The target was a response regulatory domain-containing protein from Chloroflexota.

Target sequence: MSIQKPPMDRTRIVIVDDQRELADMLSHVLTDEGYDVTVCSDGREAMRCVKDKQPAALILDVMMPETDGFEVLRQLRNDPAGRKLPVVLMSAAWRSHEKQRHIGTTLDIAPTVVLPKPFELAELDRCLRQLGVAPHQIA

Starting minibinder sequence: SMKEKLIKVMKLVEKYLDEIDPENKEKIKKLLKMGEETDDEDEIYQIMILFMIVLAAVPDNEDFKEALKILRSL

All structures and outcomes here came from computational prediction, and none was measured in an experiment.

The first variant, K27->V/D60->E, ranked lower than the starting design. In the binder's second helix, K27 had hydrogen-bonded to the backbone of target A110, whereas valine, which has no side-chain donor, simply lay against L107 and I109. In the binder loop after helix 3, E60 kept the salt bridge to target R74 but lost the aspartate's close packing. Binder Q46 also lost its hydrogen bond to the target backbone, so the loss of polar anchors may explain the decline.

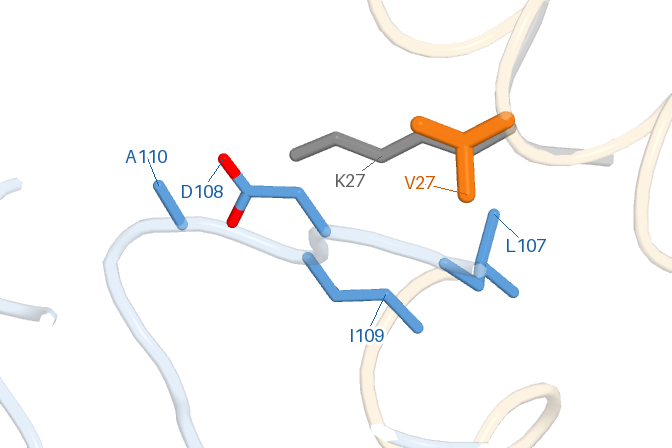
Binder K27->V beside target L107, D108, I109 and A110, with the old side chain in gray, the new one in orange and target residues in blue. Each close-up shows one of several predicted models, with close polar atoms joined by dashes; the text follows the consensus of the predictions, so the two can differ.

With K27->R/R72->L, predicted affinity was essentially unchanged. Arginine kept the bond to the backbone of target A110, added one to that of D108, and rested along L107 and I109. In binder helix 4, leucine exchanged the salt bridges of R72 with target D68 and E71 for a nonpolar contact with F70. A gain at one site may have offset a loss at the other, and the starting design was retained.

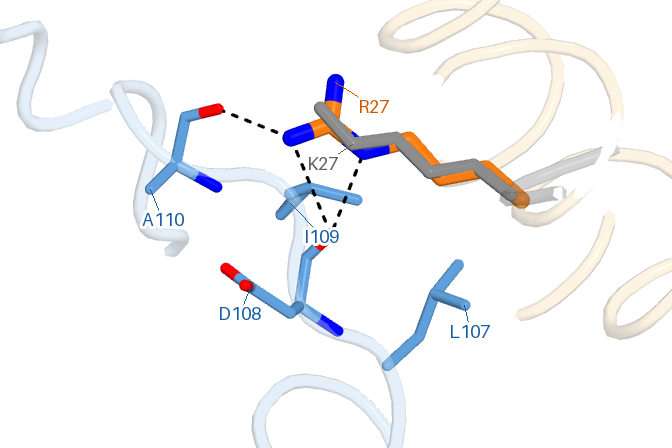
Binder K27->R with target L107, D108, I109 and A110.

Y45->F/Q46->E, in binder helix 3, also ranked about level with the start. Phenylalanine met target A93 just as tyrosine had, suggesting that the hydroxyl did little there. Glutamate still touched target I103, but gave up the glutamine's contacts with K99 and Q100, including the backbone hydrogen bond. That bond appeared dispensable in this setting.

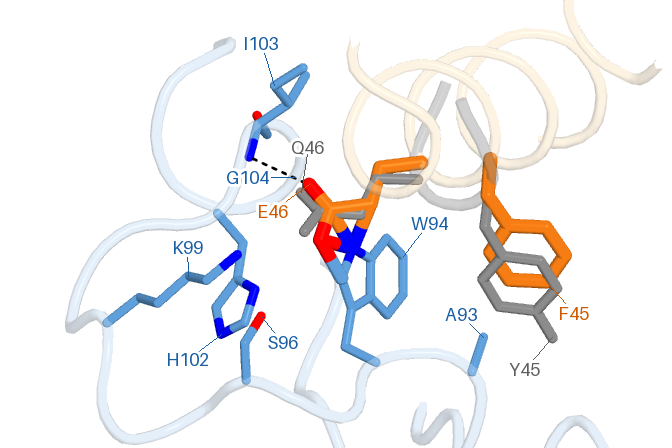
Binder Y45->F/Q46->E near target A93, W94, K99 and I103.

E43->Q/Y45->W/A56->E/R72->S was predicted to impair binding severely. The complex could not be placed reliably, so only the old contacts offered clues. Binder E43 had touched target I103, Y45 had touched A93, and R72 had paired with D68 and E71. Binder A56, late in helix 3, had sat against target L73 and R74, where a longer, charged side chain might fit poorly, though any of the four substitutions could have contributed.

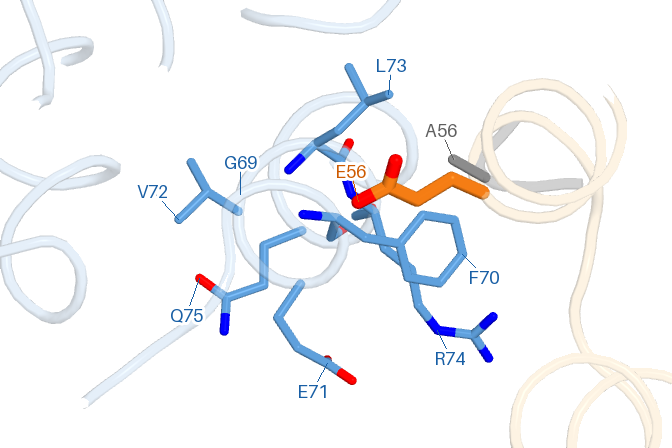
Binder A56->E laid onto the earlier design's pose, among target F70, E71, L73 and R74.

Q46->T/I49->W made no appreciable difference to predicted binding. Binder I49, in the middle of helix 3, had touched only target A93, while tryptophan spread across V62, F70, S91, A93 and W94. Threonine contacted target W94 and I103 but lacked the glutamine's bond to Q100. There was evidently room for a large ring, yet the broader contact brought no net benefit in this pair.

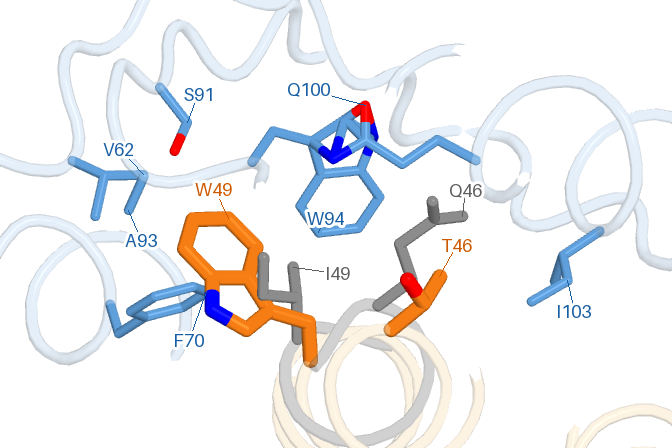
Binder Q46->T/I49->W with target V62, F70, S91, A93, W94 and I103.

Predicted affinity likewise held steady for Y45->L/Q46->E. The leucine contacted target R95 instead of A93, and the glutamate lay against W94 and I103 without the bond to Q100. Binder L50 also lost touch with target L107. This end of helix 3 seemed to accept varied chemistry, perhaps because it faced an adaptable target loop. The starting design remained the reference.

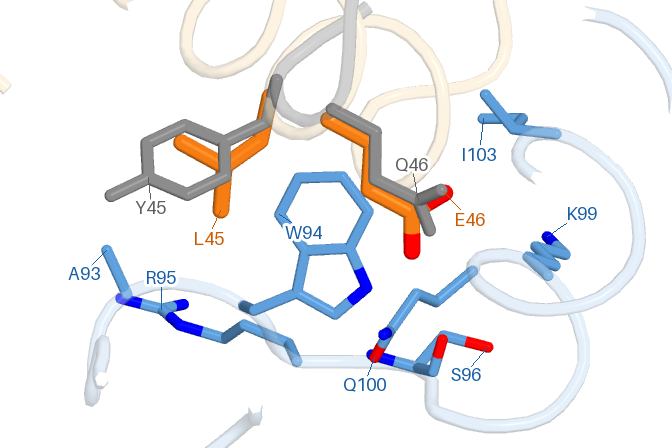
Binder Y45->L/Q46->E beside target A93, W94, R95, Q100 and I103.

Y45->I/L68->I was predicted to improve binding and became the best design so far. Isoleucine at binder position 45 kept the contact with target A93. In helix 4, L68 had grazed target R74, and its replacement grazed target D68. Binder Q46 moved its hydrogen bond from the backbone of target Q100 to that of R95, while the K27 bond to target A110 and the D40 salt bridge to target K99 disappeared. These small rearrangements did not clearly explain the gain.

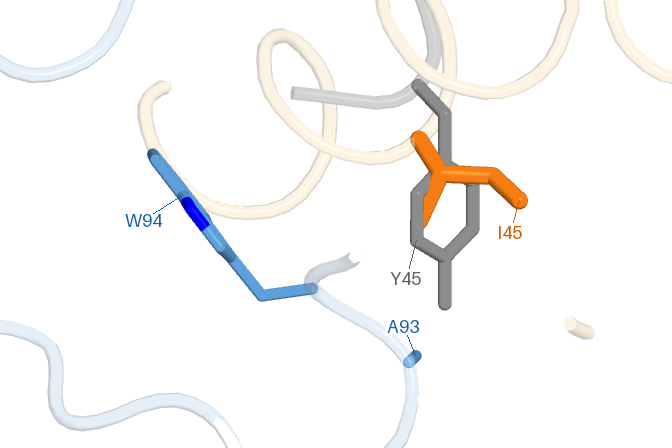
Binder Y45->I next to target A93 and W94.

On that new background, predicted affinity fell with E43->Q/I53->S. Binder I53, in helix 3, had nestled among target L73, L89, I109 and T112, a largely hydrophobic patch. Serine hydrogen-bonded to T112 but left the rest uncovered, and Q43 lost the glutamate's contact with target I103. The binder shifted, with helix 2 moving its contacts toward target I109. A hydrogen bond was probably poor compensation for the lost nonpolar burial.

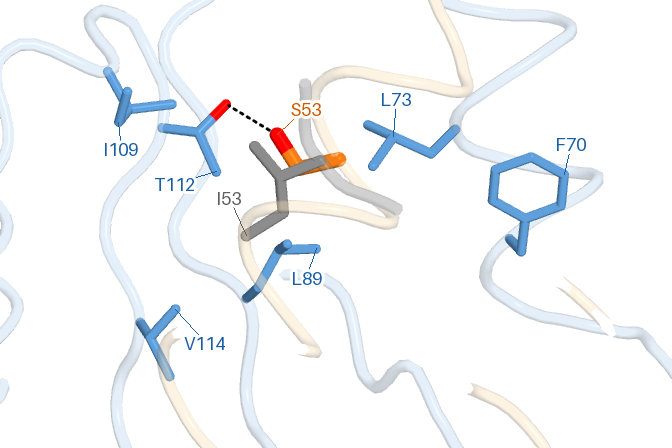
Binder I53->S facing target L73, L89, I109 and T112.

I45->F/I53->V also ranked below the best design so far. Valine, one carbon smaller than isoleucine, still reached target L73 and T112 but fell short of L89 and I109. Phenylalanine at 45 contacted target W94 instead of A93, and binder Q46 lost its bond to the R95 backbone. The result was consistent with position 53 needing size as well as hydrophobicity, although the phenylalanine may have shared responsibility.

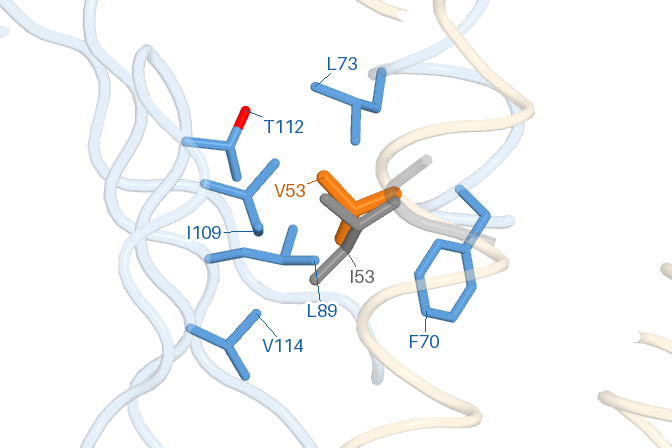
Binder I53->V with target L73, L89, I109 and T112.

For D40->S/D42->L/E43->D/A56->L, predicted affinity dropped sharply. No dependable binding arrangement emerged. Binder D40, in the loop before helix 3, had hydrogen-bonded to target Q100, and D42 had formed a salt bridge with R95 and a hydrogen bond with H97. Both lost their carboxylates, while the side chain at 43, which had touched target I103, was shortened. Leucine at 56 may also have crowded target L73 and R74, but these effects could not be separated.

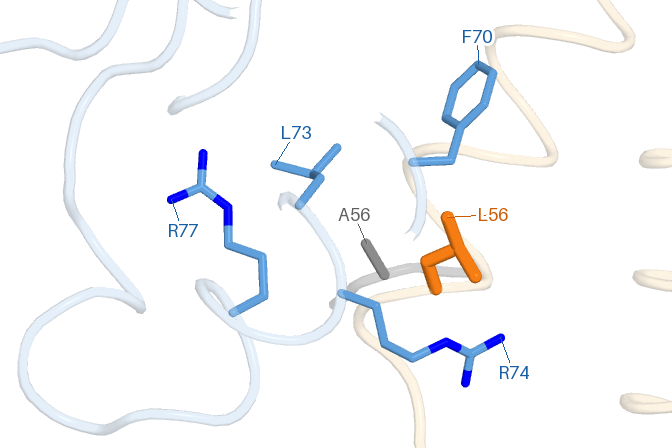
Binder A56->L near target F70, L73, R74 and R77.

K27->L/D42->Q/I45->Y/Q46->M was predicted to weaken binding greatly. Leucine at 27 kept the contact with target L107 but could not donate the lysine's hydrogen bond to the D108 backbone. Q42 bonded to the backbone of target R95, losing the salt bridge to that residue and the bond to H97. Y45 touched target A92 instead of A93, and M46 lay against W94 and I103 without the glutamine's backbone bond. Removing several polar links together was a plausible cause, compounded by binder I49 and L50 losing contact with target A93 and W94, respectively.

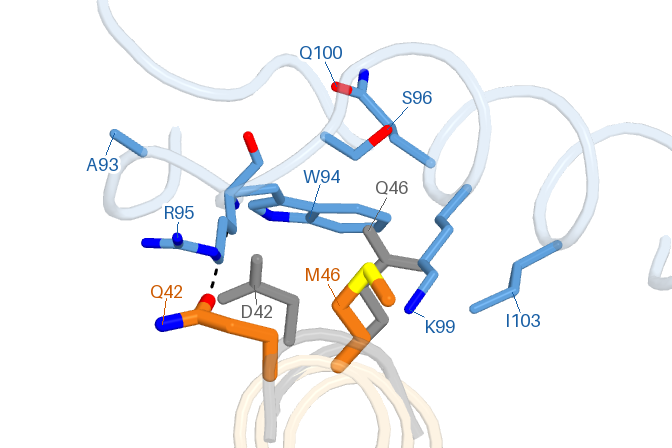
Binder D42->Q/Q46->M with target W94, R95, S96 and I103.

Q46->K/I53->T ranked far lower too, and its position on the target was too uncertain to interpret. Binder Q46 had touched target W94 and bonded to the R95 backbone, and lysine may have brought an unwelcome positive charge to a loop rich in basic residues. Threonine made position 53 smaller and more polar where it had faced target L73, L89 and I109. Every variant that reduced this side chain had ranked lower, though always with a second substitution present.

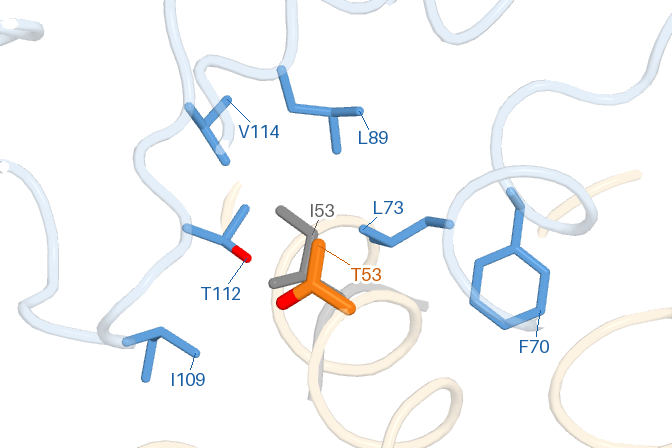
Binder I53->T among target L73, L89, I109 and T112.

Predicted affinity rose substantially with Q46->F/D60->E, which replaced Y45->I/L68->I as the best design so far while keeping those substitutions. The phenylalanine left target W94 and R95 for a hydrophobic surface formed by I103, L107 and P116. E60 gave up the salt bridge to target R74 and only brushed N78. The binder settled into a different pose, in which K27, K30 and L31 left target L107, N24 touched I109 and bonded to the A110 backbone, and K27 formed a salt bridge with D108. Since D60->E had earlier been part of a lower-ranked variant, the gain probably reflected this whole rearrangement more than any intrinsic merit of glutamate.

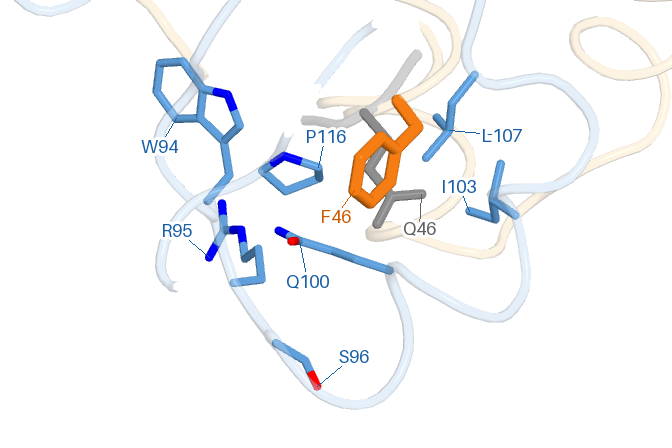
Binder Q46->F with target W94, R95, I103, L107 and P116.

Made from that design, D21->S/N24->H/F46->V/L74->V was predicted to impair binding markedly. The binder lost the D21 salt bridge to target K84, the N24 contacts with I109 and A110, and a backbone hydrogen bond from its terminal L74 to R95, and none of those replacements found a stable partner. V46 touched target W94, Q100 and I103, but no longer L107 or P116. The pose shifted and binder K27 let go of target D108, suggesting that the new arrangement had depended on some of the altered residues.

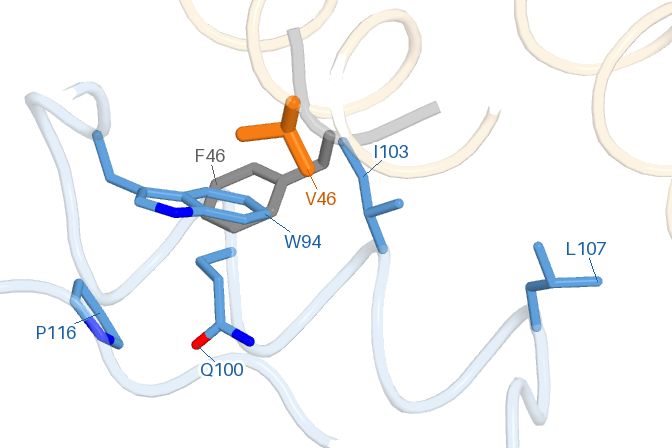
Binder F46->V beside target W94, Q100, I103, L107 and P116.

I45->Y/I68->L, which restored two starting residues, ranked far below the best design so far. Tyrosine contacted target W94, as isoleucine had in the new pose. Binder I68 had come to rest against target D68 and F70, whereas leucine only skimmed R74. The binder slid toward its original arrangement, with K30 and L31 back on target L107 and the bonds from N24 to A110 and from K27 to D108 gone. The shape of residue 68 may therefore have helped seat helix 4, though the tyrosine could also have driven the shift.

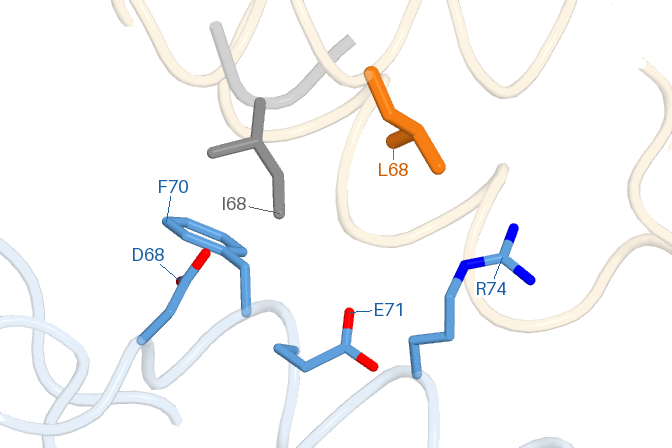
Binder I68->L with target D68, F70, E71 and R74.

A similarly steep fall in predicted affinity followed I45->Y/E60->D. Y45 again met target W94, and D60 made only glancing contact with R74, in place of the glutamate's light touch on N78. Helix 2 slipped in the same way, losing the same hydrogen bonds. The local contacts were too slight to explain so large an effect. Tyrosine was common to both variants, but neither tested it alone.

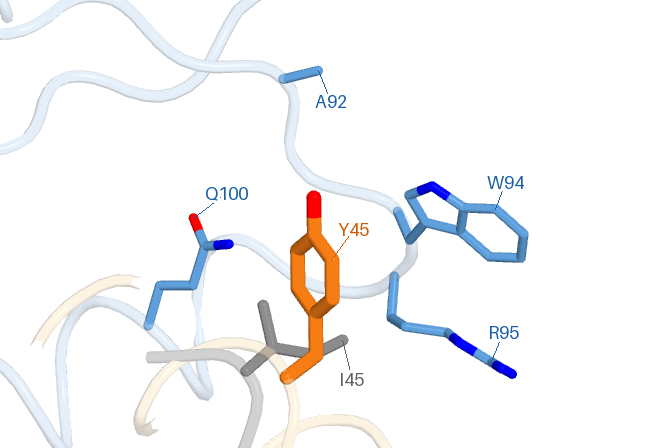
Binder I45->Y near target A92, W94, R95 and Q100.

E43->S/I45->Y/F46->Q/L71->Y was predicted to strengthen binding and was carried forward. Serine largely withdrew from target I103, and Y45 kept the contact with W94. Q46 held the phenylalanine's place against target I103 and L107, losing P116 but adding a hydrogen bond to the R101 backbone. In helix 4, Y71 contacted target F70 as leucine had, while binder I68 lost its contact with that ring. The newer pose survived, so it neither required phenylalanine at 46 nor excluded tyrosine at 45. The added hydrogen bond and the aromatic partner for F70 were plausible contributors, but neither was isolated.

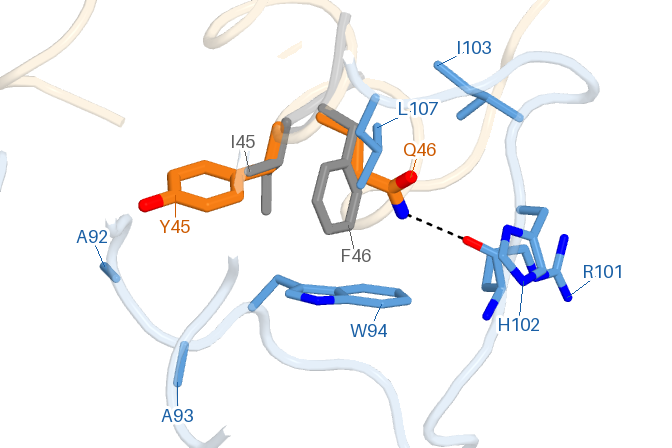
Binder I45->Y/F46->Q with target W94, R101, H102, I103 and L107.

That variant was the best overall, ranking far above the start with a confidently predicted interface. Positions 45 and 46 had returned to their original residues, leaving E43->S/D60->E/L68->I/L71->Y as the net change.

Final minibinder sequence: SMKEKLIKVMKLVEKYLDEIDPENKEKIKKLLKMGEETDDEDSIYQIMILFMIVLAAVPENEDFKEAIKIYRSL

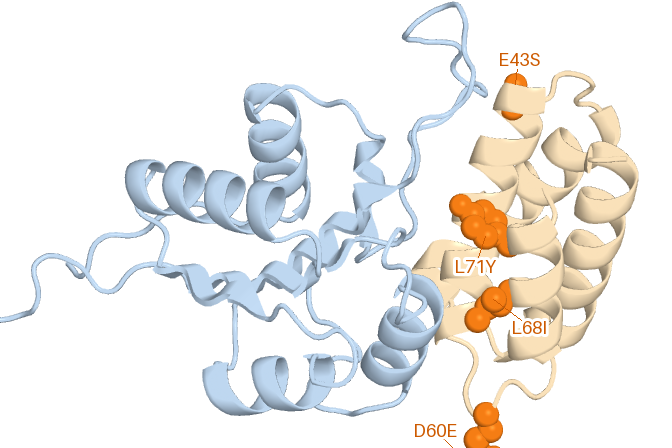
The whole final complex, with the target in pale blue, the binder in pale orange and the side chains that differ from the start as orange spheres.

For this target, the predictions favored a nonpolar face on binder helix 3, centered on a full-sized isoleucine at 53 against target L73, L89, I109 and T112. Around it, binder I47, I49, L50 and V54 covered target I103, L107, I109 and V114, while M52, F64 and Y71 gathered around target F70. Alanine at 56 suited the close approach to target L73 and R74. Position 46 served well with phenylalanine or glutamine when it reached target I103 and L107, and the preference at 45 depended on its surroundings. The highest-ranked designs shared E60 and I68, though neither was tested alone.

At the edges, the predictions favored polar anchors: an acid at binder 21 for target K84, asparagine at 24 for the A110 backbone, and a long basic side chain at 27 for D108 and its neighboring backbone. Binder D40 and E41 complemented target R101 and R95, and R72 paired with target D68. The changes to avoid, each seen only in combination, were smaller or polar residues at 53, larger ones at 56, aliphatic ones at 27, and removing several polar anchors at once. Extra contact area alone did not ensure higher predicted affinity, and the best rankings came when binder N24 and K27 held the target loop from D108 to A110.